# Minibinder variants against the molybdopterin synthase sulfur carrier subunit

Our target was the bacterial molybdopterin synthase sulfur carrier subunit.

Target sequence: MADTATVRIPTPLRTLTGGQDEVKAAGGTVGELIENLEKSYPGIRDRLLDEKGVRRFVNIFVGDEDIRFLDGLKTPVKGGDQVAIVPAIAGG

Starting binder sequence: GIIDREAVLQLLDREDRRLARKALIIINEGMLSPRALRILQRFRRRLRRVVRRIPDDDARAFLRAVERHIERVKAAIASGRADPQ

Predicted structure:
């Protein structure tokens, strides 16, 4: 059985996950994890990714570090890892 | 406007990025606890140093968001509506 990571789902996305604030997802990389999330929760990929990769106004953390400071969508994810999706904060 | 947090995170060292992650979650989830206040106050000190050294509109906007949430937590504590811890 493949190990799963725990994914924190931010409030604006919980309509896609049936109200769950955390879900489990498999995947050896962040990219694979997002594809697996999309299979379980249709529509979630488009909220996280665009044609350039992770949307500019979304942060994805593996542990304590934003994946942009790691390997982006190729960042390895191991079973038991914590992944957090954090959407935009309004500045104005 | 929406704060470009990637640009701000690039101005921070690793330890401050760890603190930024916690601050972002607190603000996004609307957490109103003494612990949230302590984390935000620590991050505010770090972010103020950055803003003094490097003029950046997104960093200033992020700082304002942090300060606004600090005031929300203080008000919640004063009125007895804060979460414990």
């Amino acid at each position: 059985m493949a190990d799963t990571a725990t994914v924190r789902i931010p409030t604006p996305l919980r309509t896609l996950t049936g109200g769950q604030d955390e879900v489990k997802a498999a995947g050896g990389t962040v990219g694979e994890l997002i594809e697996n999330l999309e299979k379980s929760y249709p529509g979630i990929r488009d909220r996280l990714l665009d044609e350039k990769g992770v949307r500019r106004f979304v942060n994805i953390f593996v542990g304590d570090e934003d994946i942009r400071f790691l390997d982006g969508l190729k960042t390895p994810v191991k079973g038991g890892d914590q992944v957090a999706i954090v959407p935009a904060i309004a500045g104005g | 406007g929406i704060i470009d947090r990637e640009a701000v995170l690039q101005l921070l060292d690793r330890e401050d990025r760890r603190l930024a992650r916690k601050a972002l979650i607190i603000i996004n989830e609307g957490m109103l606890s003494p612990r949230a206040l302590r984390i935000l106050q620590r991050f505010r000190r770090r972010l103020r140093r950055v803003v003094r050294r490097i003029p950046d509109d997104d960093a200033r906007a992020f700082l304002r968001a942090v300060e606004r949430h600090i005031e929300r937590v203080k008000a919640a504590i004063a009125s007895g509506r804060a979460d414990p811890q």

Every structure and outcome here was computed, and none was confirmed by experiment.

## The binder's first two helices

Round 1 changed Glu6 to Phe in the binder's first helix, and predicted binding was stronger. The glutamate had formed a salt bridge with target Arg68. Phenylalanine gave that up, but it still lay against the arginine and also reached target Phe69. Nearby, binder Arg5 settled against target Asn59, while binder Ile3 lost a backbone hydrogen bond to target Ile89. An aromatic ring can pair well with both an arginine and another ring, which may have outweighed the lost charge pair. Phe6 entered the baseline, the design on which the next mutation was made.

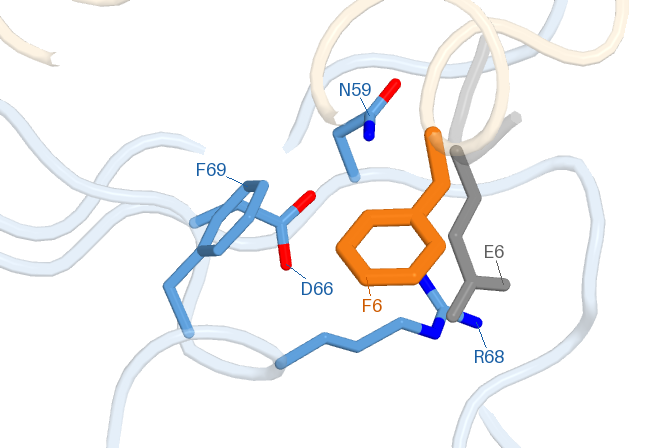
Binder Glu6 to Phe, with the old side chain in gray, the new one in orange, and target Asn59, Asp66, Arg68 and Phe69 in blue. Only one of the repeated predictions is pictured each time, with dashes for its possible hydrogen bonds; some don't hold up in repeat predictions, and the text doesn't count them.

Round 2 moved one turn along that helix, to Leu9 to Pro, which was strongly disfavored by the calculation. Leucine had rested on target Phe69. With proline, the binder could not be placed reliably, so we had no new contacts to read. Proline lacks the backbone hydrogen that a helix relies on, and a disrupted helix was a plausible cause. Leu9 stayed.

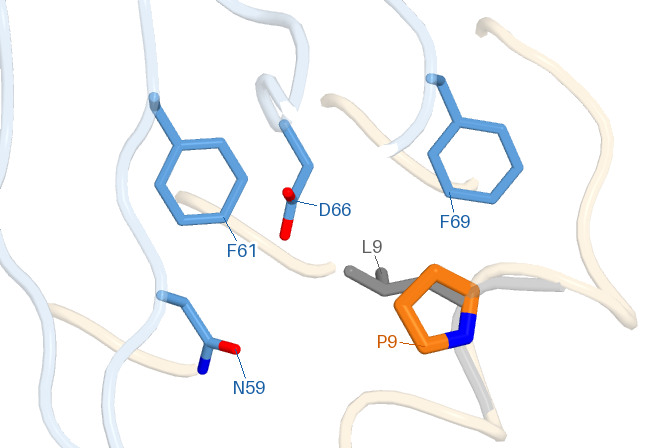
Binder Leu9 to Pro, shown with target Asn59, Phe61, Asp66 and Phe69.

In round 3, Arg18 to Tyr in the binder's second helix scored below the baseline. Both side chains touched target Asp64, but only arginine could form a salt bridge with it. This acidic spot seemed to reward a positive charge, and Arg18 was retained.

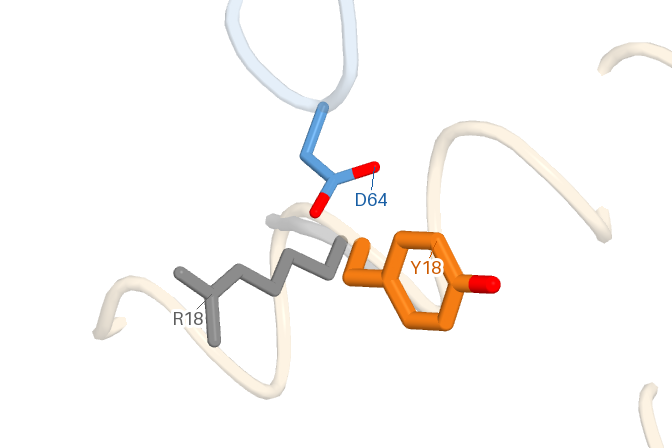
Binder Arg18 to Tyr, shown with target Asp64.

Round 4 tried Leu24 to Met, farther along the second helix, and the variant was predicted to bind far better. Leucine had leaned on target Ile89, whereas methionine reached Phe61 on one of the target's strands. Other contacts appeared too: binder Phe6 met target Asp66, binder Leu9 met target Phe61, and binder Asn28 met target Ile89, although binder Arg5 eased away from target Asn59. The longer, more flexible side chain may have let both helices seat more snugly. Met24 was carried forward.

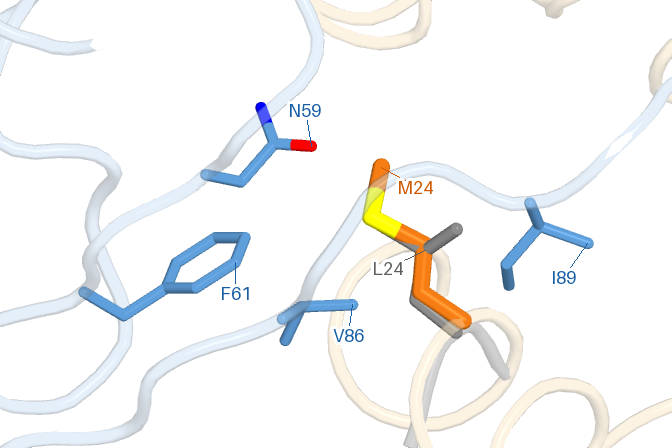
Binder Leu24 to Met, with target Asn59, Phe61, Val86 and Ile89.

## The N-terminal loop and helix positions 28 and 10

Round 5 took us to the binder's N-terminal loop with Ile2 to Pro, a mutation favored by the calculation. Proline sat against target Phe57 just as isoleucine had, and binder Asn28 lost its contact with target Ile89, so the contacts did not explain the gain. One possibility was that proline's restricted backbone held the loop in a suitable shape. Pro2 joined the baseline.

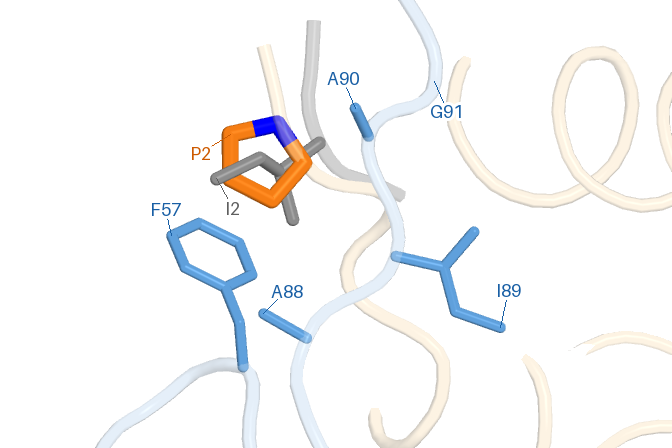
Binder Ile2 to Pro, with target Phe57 and the stretch from Ala88 to Gly91.

In round 6, the same position went from Pro2 to Val, and predicted binding was weaker. Valine still touched target Phe57, but next door, binder Ile3 lost its backbone hydrogen bond to target Ile89, which the baseline had by then regained. That fitted the idea of proline steadying the loop, without proving it. Pro2 remained.

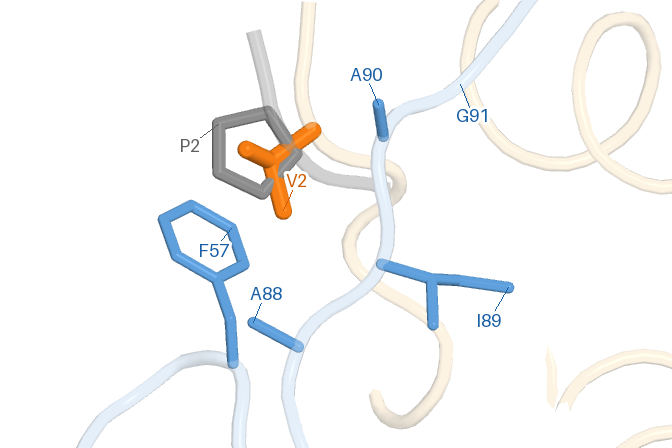
Binder Pro2 to Val, with target Phe57, Ala88, Ile89, Ala90 and Gly91.

Round 7 changed Asn28 to Tyr in the second helix, and this was expected to hurt binding. Asparagine had touched only target Pro87. Tyrosine spread across target Pro10, Val86, Pro87 and Ile89 and made a hydrogen bond to the backbone of target Ile85. From those contacts alone, you might well have expected a gain. Perhaps fitting in so large a ring carried a cost that they did not reveal. The tyrosine was dropped.

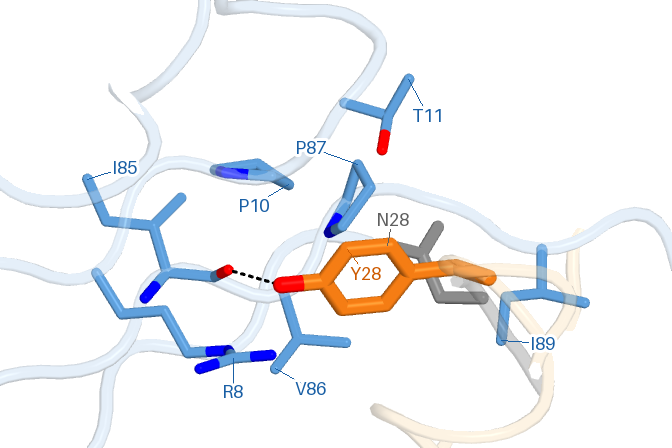
Binder Asn28 to Tyr, with target residues including Pro10, Ile85, Val86, Pro87 and Ile89.

Gln10 to Trp, in the first helix, came in round 8 and scored far below the baseline. Old and new side chains both lay against target Phe69, leaving no visible reason for so large a drop. An aromatic neighbor on the target was evidently no guarantee that a big ring would suit the position. Gln10 was kept.

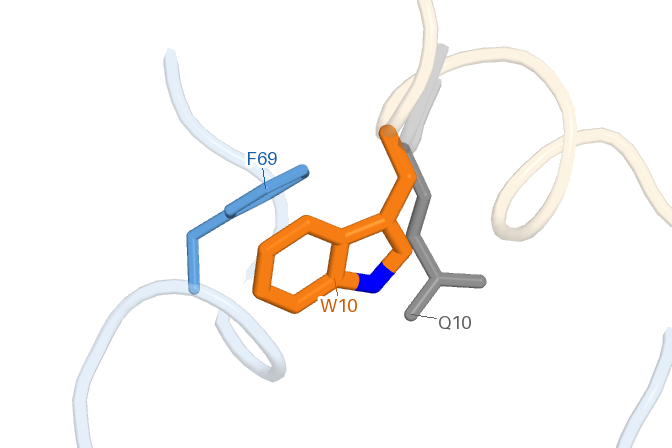
Binder Gln10 to Trp, shown with target Phe69.

Round 9 returned to the loop with Pro2 to Tyr, and predicted binding was about the same. Tyrosine kept the contact with target Phe57 and extended along Ala88, Ile89 and Ala90 in the target's C-terminal tail. Meanwhile, binder Arg21 lost its hydrogen bond to the backbone of target Gly63. The added surface may have roughly offset that loss and the loss of proline's stiffness. The baseline kept Pro2.

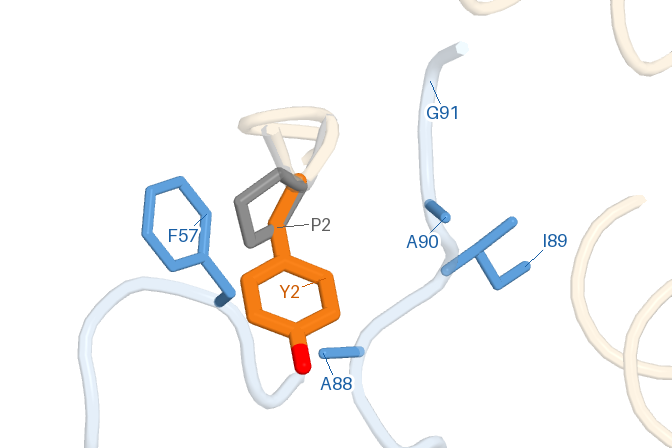
Binder Pro2 to Tyr, with target Phe57 and residues Ala88 through Gly91.

Round 10 altered the next loop residue, Ile3 to Trp, and the variant was predicted to bind much worse. Isoleucine had touched target Gly91 while its backbone formed a hydrogen bond with that of target Ile89. Tryptophan pressed against Ile89 but kept neither interaction. Its bulk probably pulled the two backbones out of alignment, a reminder that a side chain can affect a bond it takes no part in. Ile3 stayed.

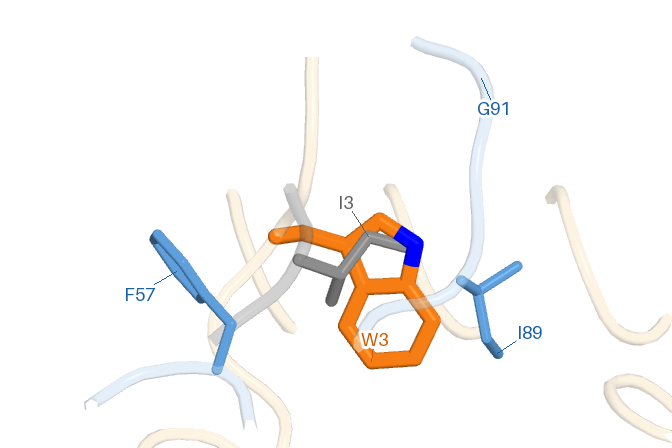
Binder Ile3 to Trp, with target Phe57, Ile89 and Gly91.

## The target surface from Phe61 to Phe69

In round 11, the second helix received Met24 to Val, and predicted binding was much weaker. Valine touched target Val86 and Ile89 but no longer reached target Phe61. Binder Phe6 also lost target Asp66, and binder Leu9 lost target Phe61. Notice that both of those contacts had arrived with methionine in round 4. Their departure supported the inference that reach at position 24 helped seat the first helix as well. Met24 was retained.

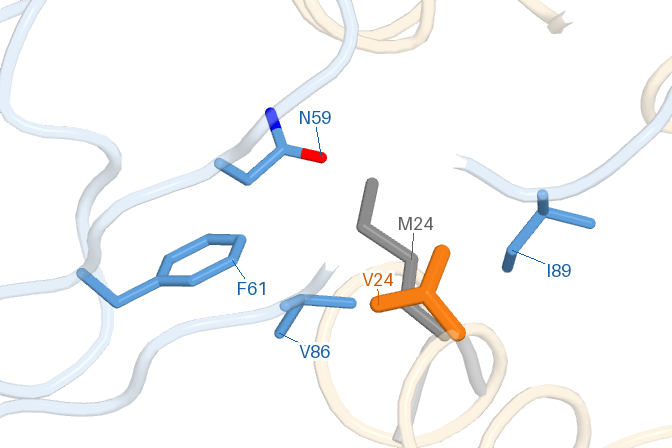
Binder Met24 to Val, with target Asn59, Phe61, Val86 and Ile89.

Round 12 put Phe6 to Leu into the first helix, and the calculation strongly disfavored it. Phenylalanine had covered target Asp66, Arg68 and Phe69, while leucine held on to Arg68 and Phe69 only. Being hydrophobic was apparently not enough here, and the broad, flat face of the ring seemed to matter. Phe6 remained.

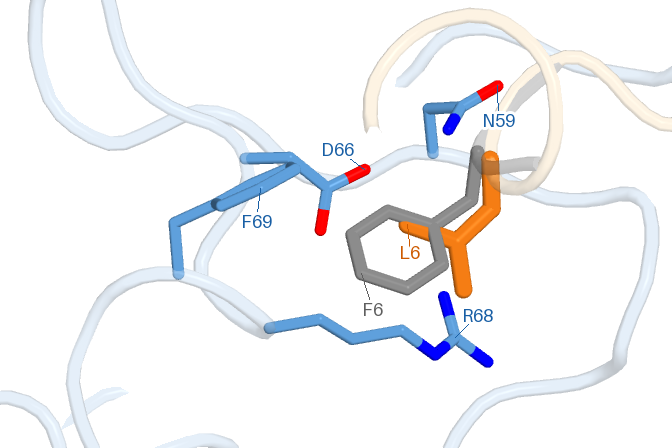
Binder Phe6 to Leu, with target Asn59, Asp66, Arg68 and Phe69.

Round 13, Arg14 to Lys in the binder's second helix, scored about level with the baseline. The arginine had only grazed target Glu65, and lysine found no consistent partner on the target. With the charge preserved and so little contact at stake, there was presumably little to lose or gain. The mutation was not carried forward.

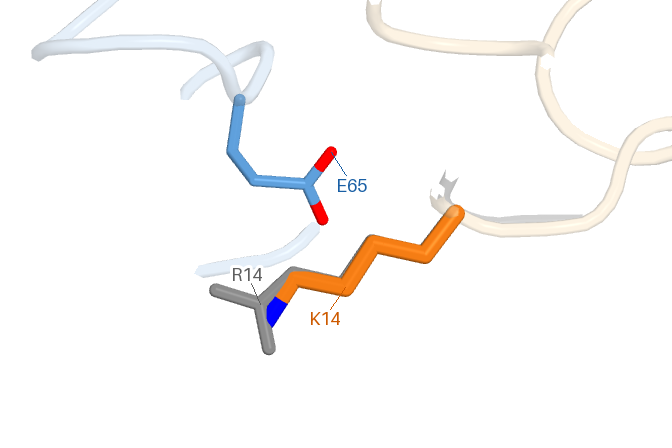
Binder Arg14 to Lys, shown with target Glu65.

For round 14, the mutation was Leu9 to Trp in the first helix, and it was expected to hurt binding badly. Leucine had nestled among target Phe61, Asp66 and Phe69. Tryptophan kept the two rings but lost Asp66, as did binder Phe6, and binder Asp4 came away from target Phe57. In the second helix, Met24 gained target Val86 and Ile89, and Asn28 gained a hydrogen bond to the backbone of target Pro87. The pattern suggested that an oversized side chain had tilted the binder. Leu9 was kept.

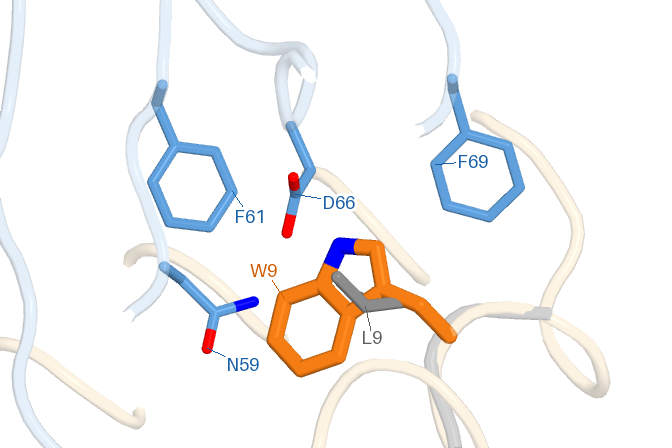
Binder Leu9 to Trp, with target Asn59, Phe61, Asp66 and Phe69.

Round 15 tried Phe6 to Asn in the same helix, and this variant was predicted to bind far worse. Asparagine made hydrogen bonds to target Asn59 and Arg68 and to the backbone of target Arg56, but gave up the ring's contacts with target Asp66 and Phe69. Binder Leu9 also parted from target Phe61, and binder Ile25 from target Arg8. Polar groups must shed water to bond with each other, so the new bonds may have repaid little of the lost packing. The baseline kept Phe6.

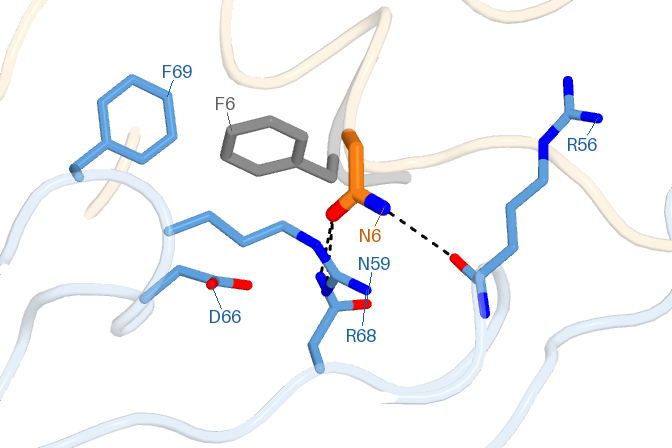
Binder Phe6 to Asn, with target Arg56, Asn59, Asp66, Arg68 and Phe69.

## Along the target's C-terminal tail

Round 16 changed Asn28 to Thr in the second helix, and the result scored above the baseline. Threonine kept the contact with target Pro87 and added target Ile89, while binder Met24 picked up target Val86. Threonine is compact and carries a methyl group, which plausibly suited this nonpolar stretch better than either asparagine's amide or the bulky tyrosine of round 7. Thr28 became part of the baseline.

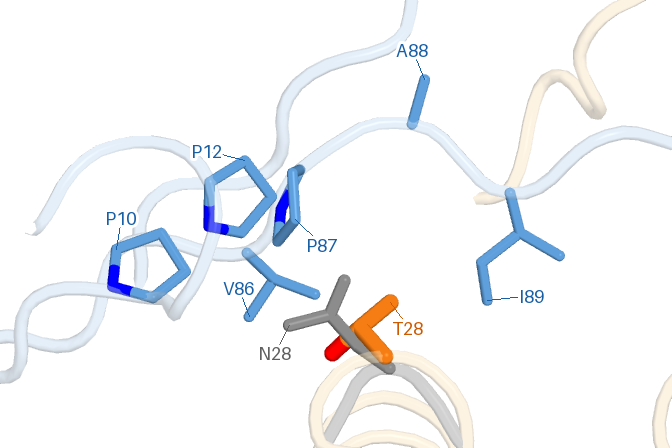
Binder Asn28 to Thr, with target Pro10, Pro12 and Val86 through Ile89.

In round 17, Asp4 to Val in the N-terminal loop made predicted binding far weaker. Aspartate had formed a salt bridge with target Arg56 and touched target Phe57. Valine lay against target Ile89 instead, and the loop slipped out of register. Binder Pro2 took over Gly1's backbone hydrogen bond to target Gly91, while binder Ile3 replaced Pro2 on target Phe57 and lost its backbone bond to target Ile89. Binder Arg5 also ended up near the like charge of target Arg56. The aspartate appeared to have both anchored the loop and balanced the local charge, and it stayed.

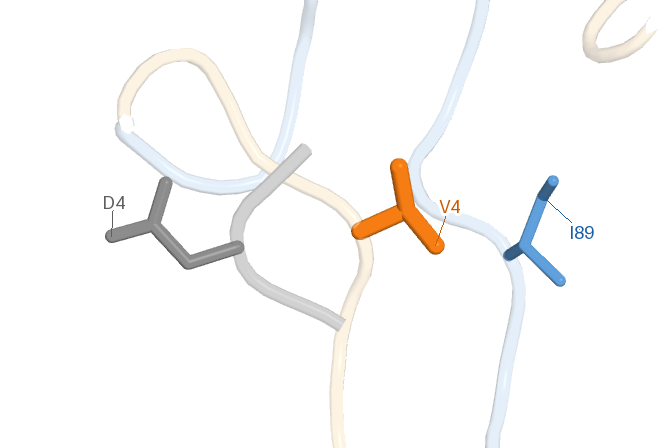
Binder Asp4 to Val, with the old binder laid onto the new pose and target Ile89 drawn.

Round 18 made Arg5 to Thr at the start of the first helix, and predicted binding was essentially unchanged. Arginine had formed hydrogen bonds with target Asn59 and the backbones of target Phe57 and Pro87, while lying along target Asn59, Ala88 and Ile89. Threonine kept only the bond to Asn59. Binder Met24 gained a contact with that same residue, but binder Leu9 lost target Asp66 and binder Ile27 lost target Ile89. The contacts did not explain why so much could go at so little cost. Arg5 remained in the baseline.

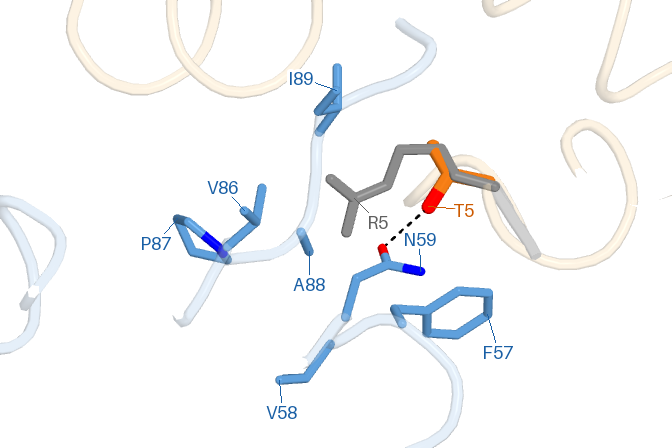
Binder Arg5 to Thr, with target Phe57 through Asn59 and Val86 through Ile89.

Round 19 revisited Pro2 to Val in the loop, now with Thr28 present, and it was disfavored by the calculation. Either residue touched target Phe57, and this time the loss appeared farther off, between binder Met24 and target Val86. Valine had thus trailed proline in two backgrounds with different contacts lost, so neither loss alone was a convincing explanation. Pro2 was kept.

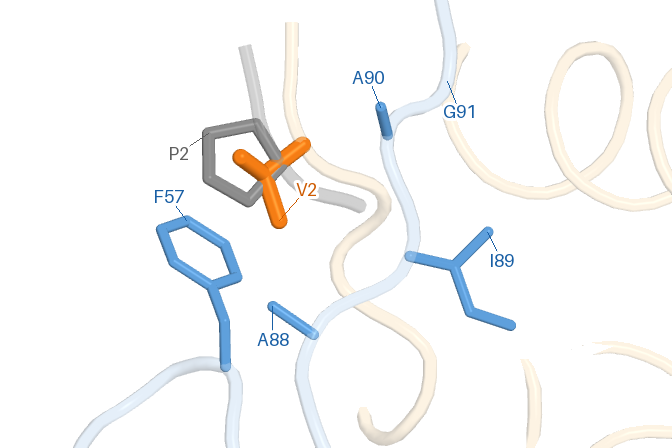
Binder Pro2 to Val, shown with target Phe57 and Ala88 through Gly91.

## The whole interface

The best design overall was the baseline from round 16, carrying Ile2 to Pro, Glu6 to Phe, Leu24 to Met and Asn28 to Thr. It was predicted to bind far better than the starting binder, and its interface was modelled with confidence.

Final binder sequence: GPIDRFAVLQLLDREDRRLARKAMIIITEGMLSPRALRILQRFRRRLRRVVRRIPDDDARAFLRAVERHIERVKAAIASGRADPQ

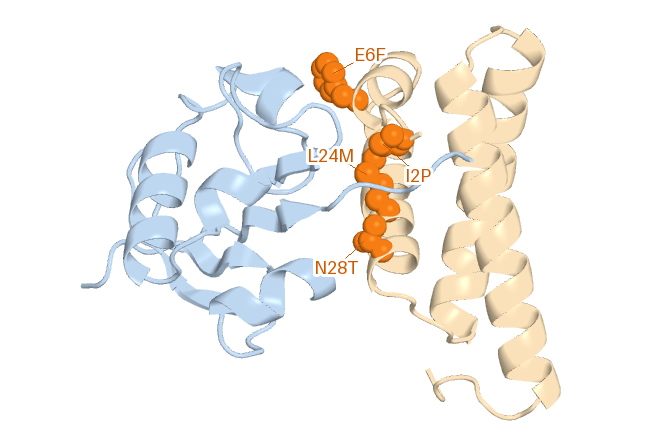
The whole final complex, with the target in pale blue, the binder in pale orange, and the side chains that differ from the start as orange spheres.

So what did this target want from a binder? Around target Phe61 and Phe69, the predictions favored nonpolar side chains of the appropriate shape: an aromatic ring at binder position 6, leucine at 9 and a long, flexible methionine at 24. Against target Pro87 and Ile89, they favored a compact threonine at binder position 28.

Along the target's tail, they favored a loop able to pair backbone to backbone, with proline or tyrosine at binder position 2, isoleucine at 3, and aspartate at 4 facing target Arg56. At target Asp64, they preferred arginine to tyrosine at binder position 18. Binder Arg17 and Glu29 also formed salt bridges, with target Glu65 and Arg14 respectively, but were never tested. Binder positions 5 and 14 tolerated the one substitution each received.

The predictions argued against proline at binder position 9, tryptophan at 3, 9 or 10, leucine or asparagine at 6, valine at 2, 4 or 24, and tyrosine at 28. Overall, they appeared to favor side chains that fitted their own site while preserving their neighbors' contacts, and extra bulk or extra hydrogen bonds alone were not enough.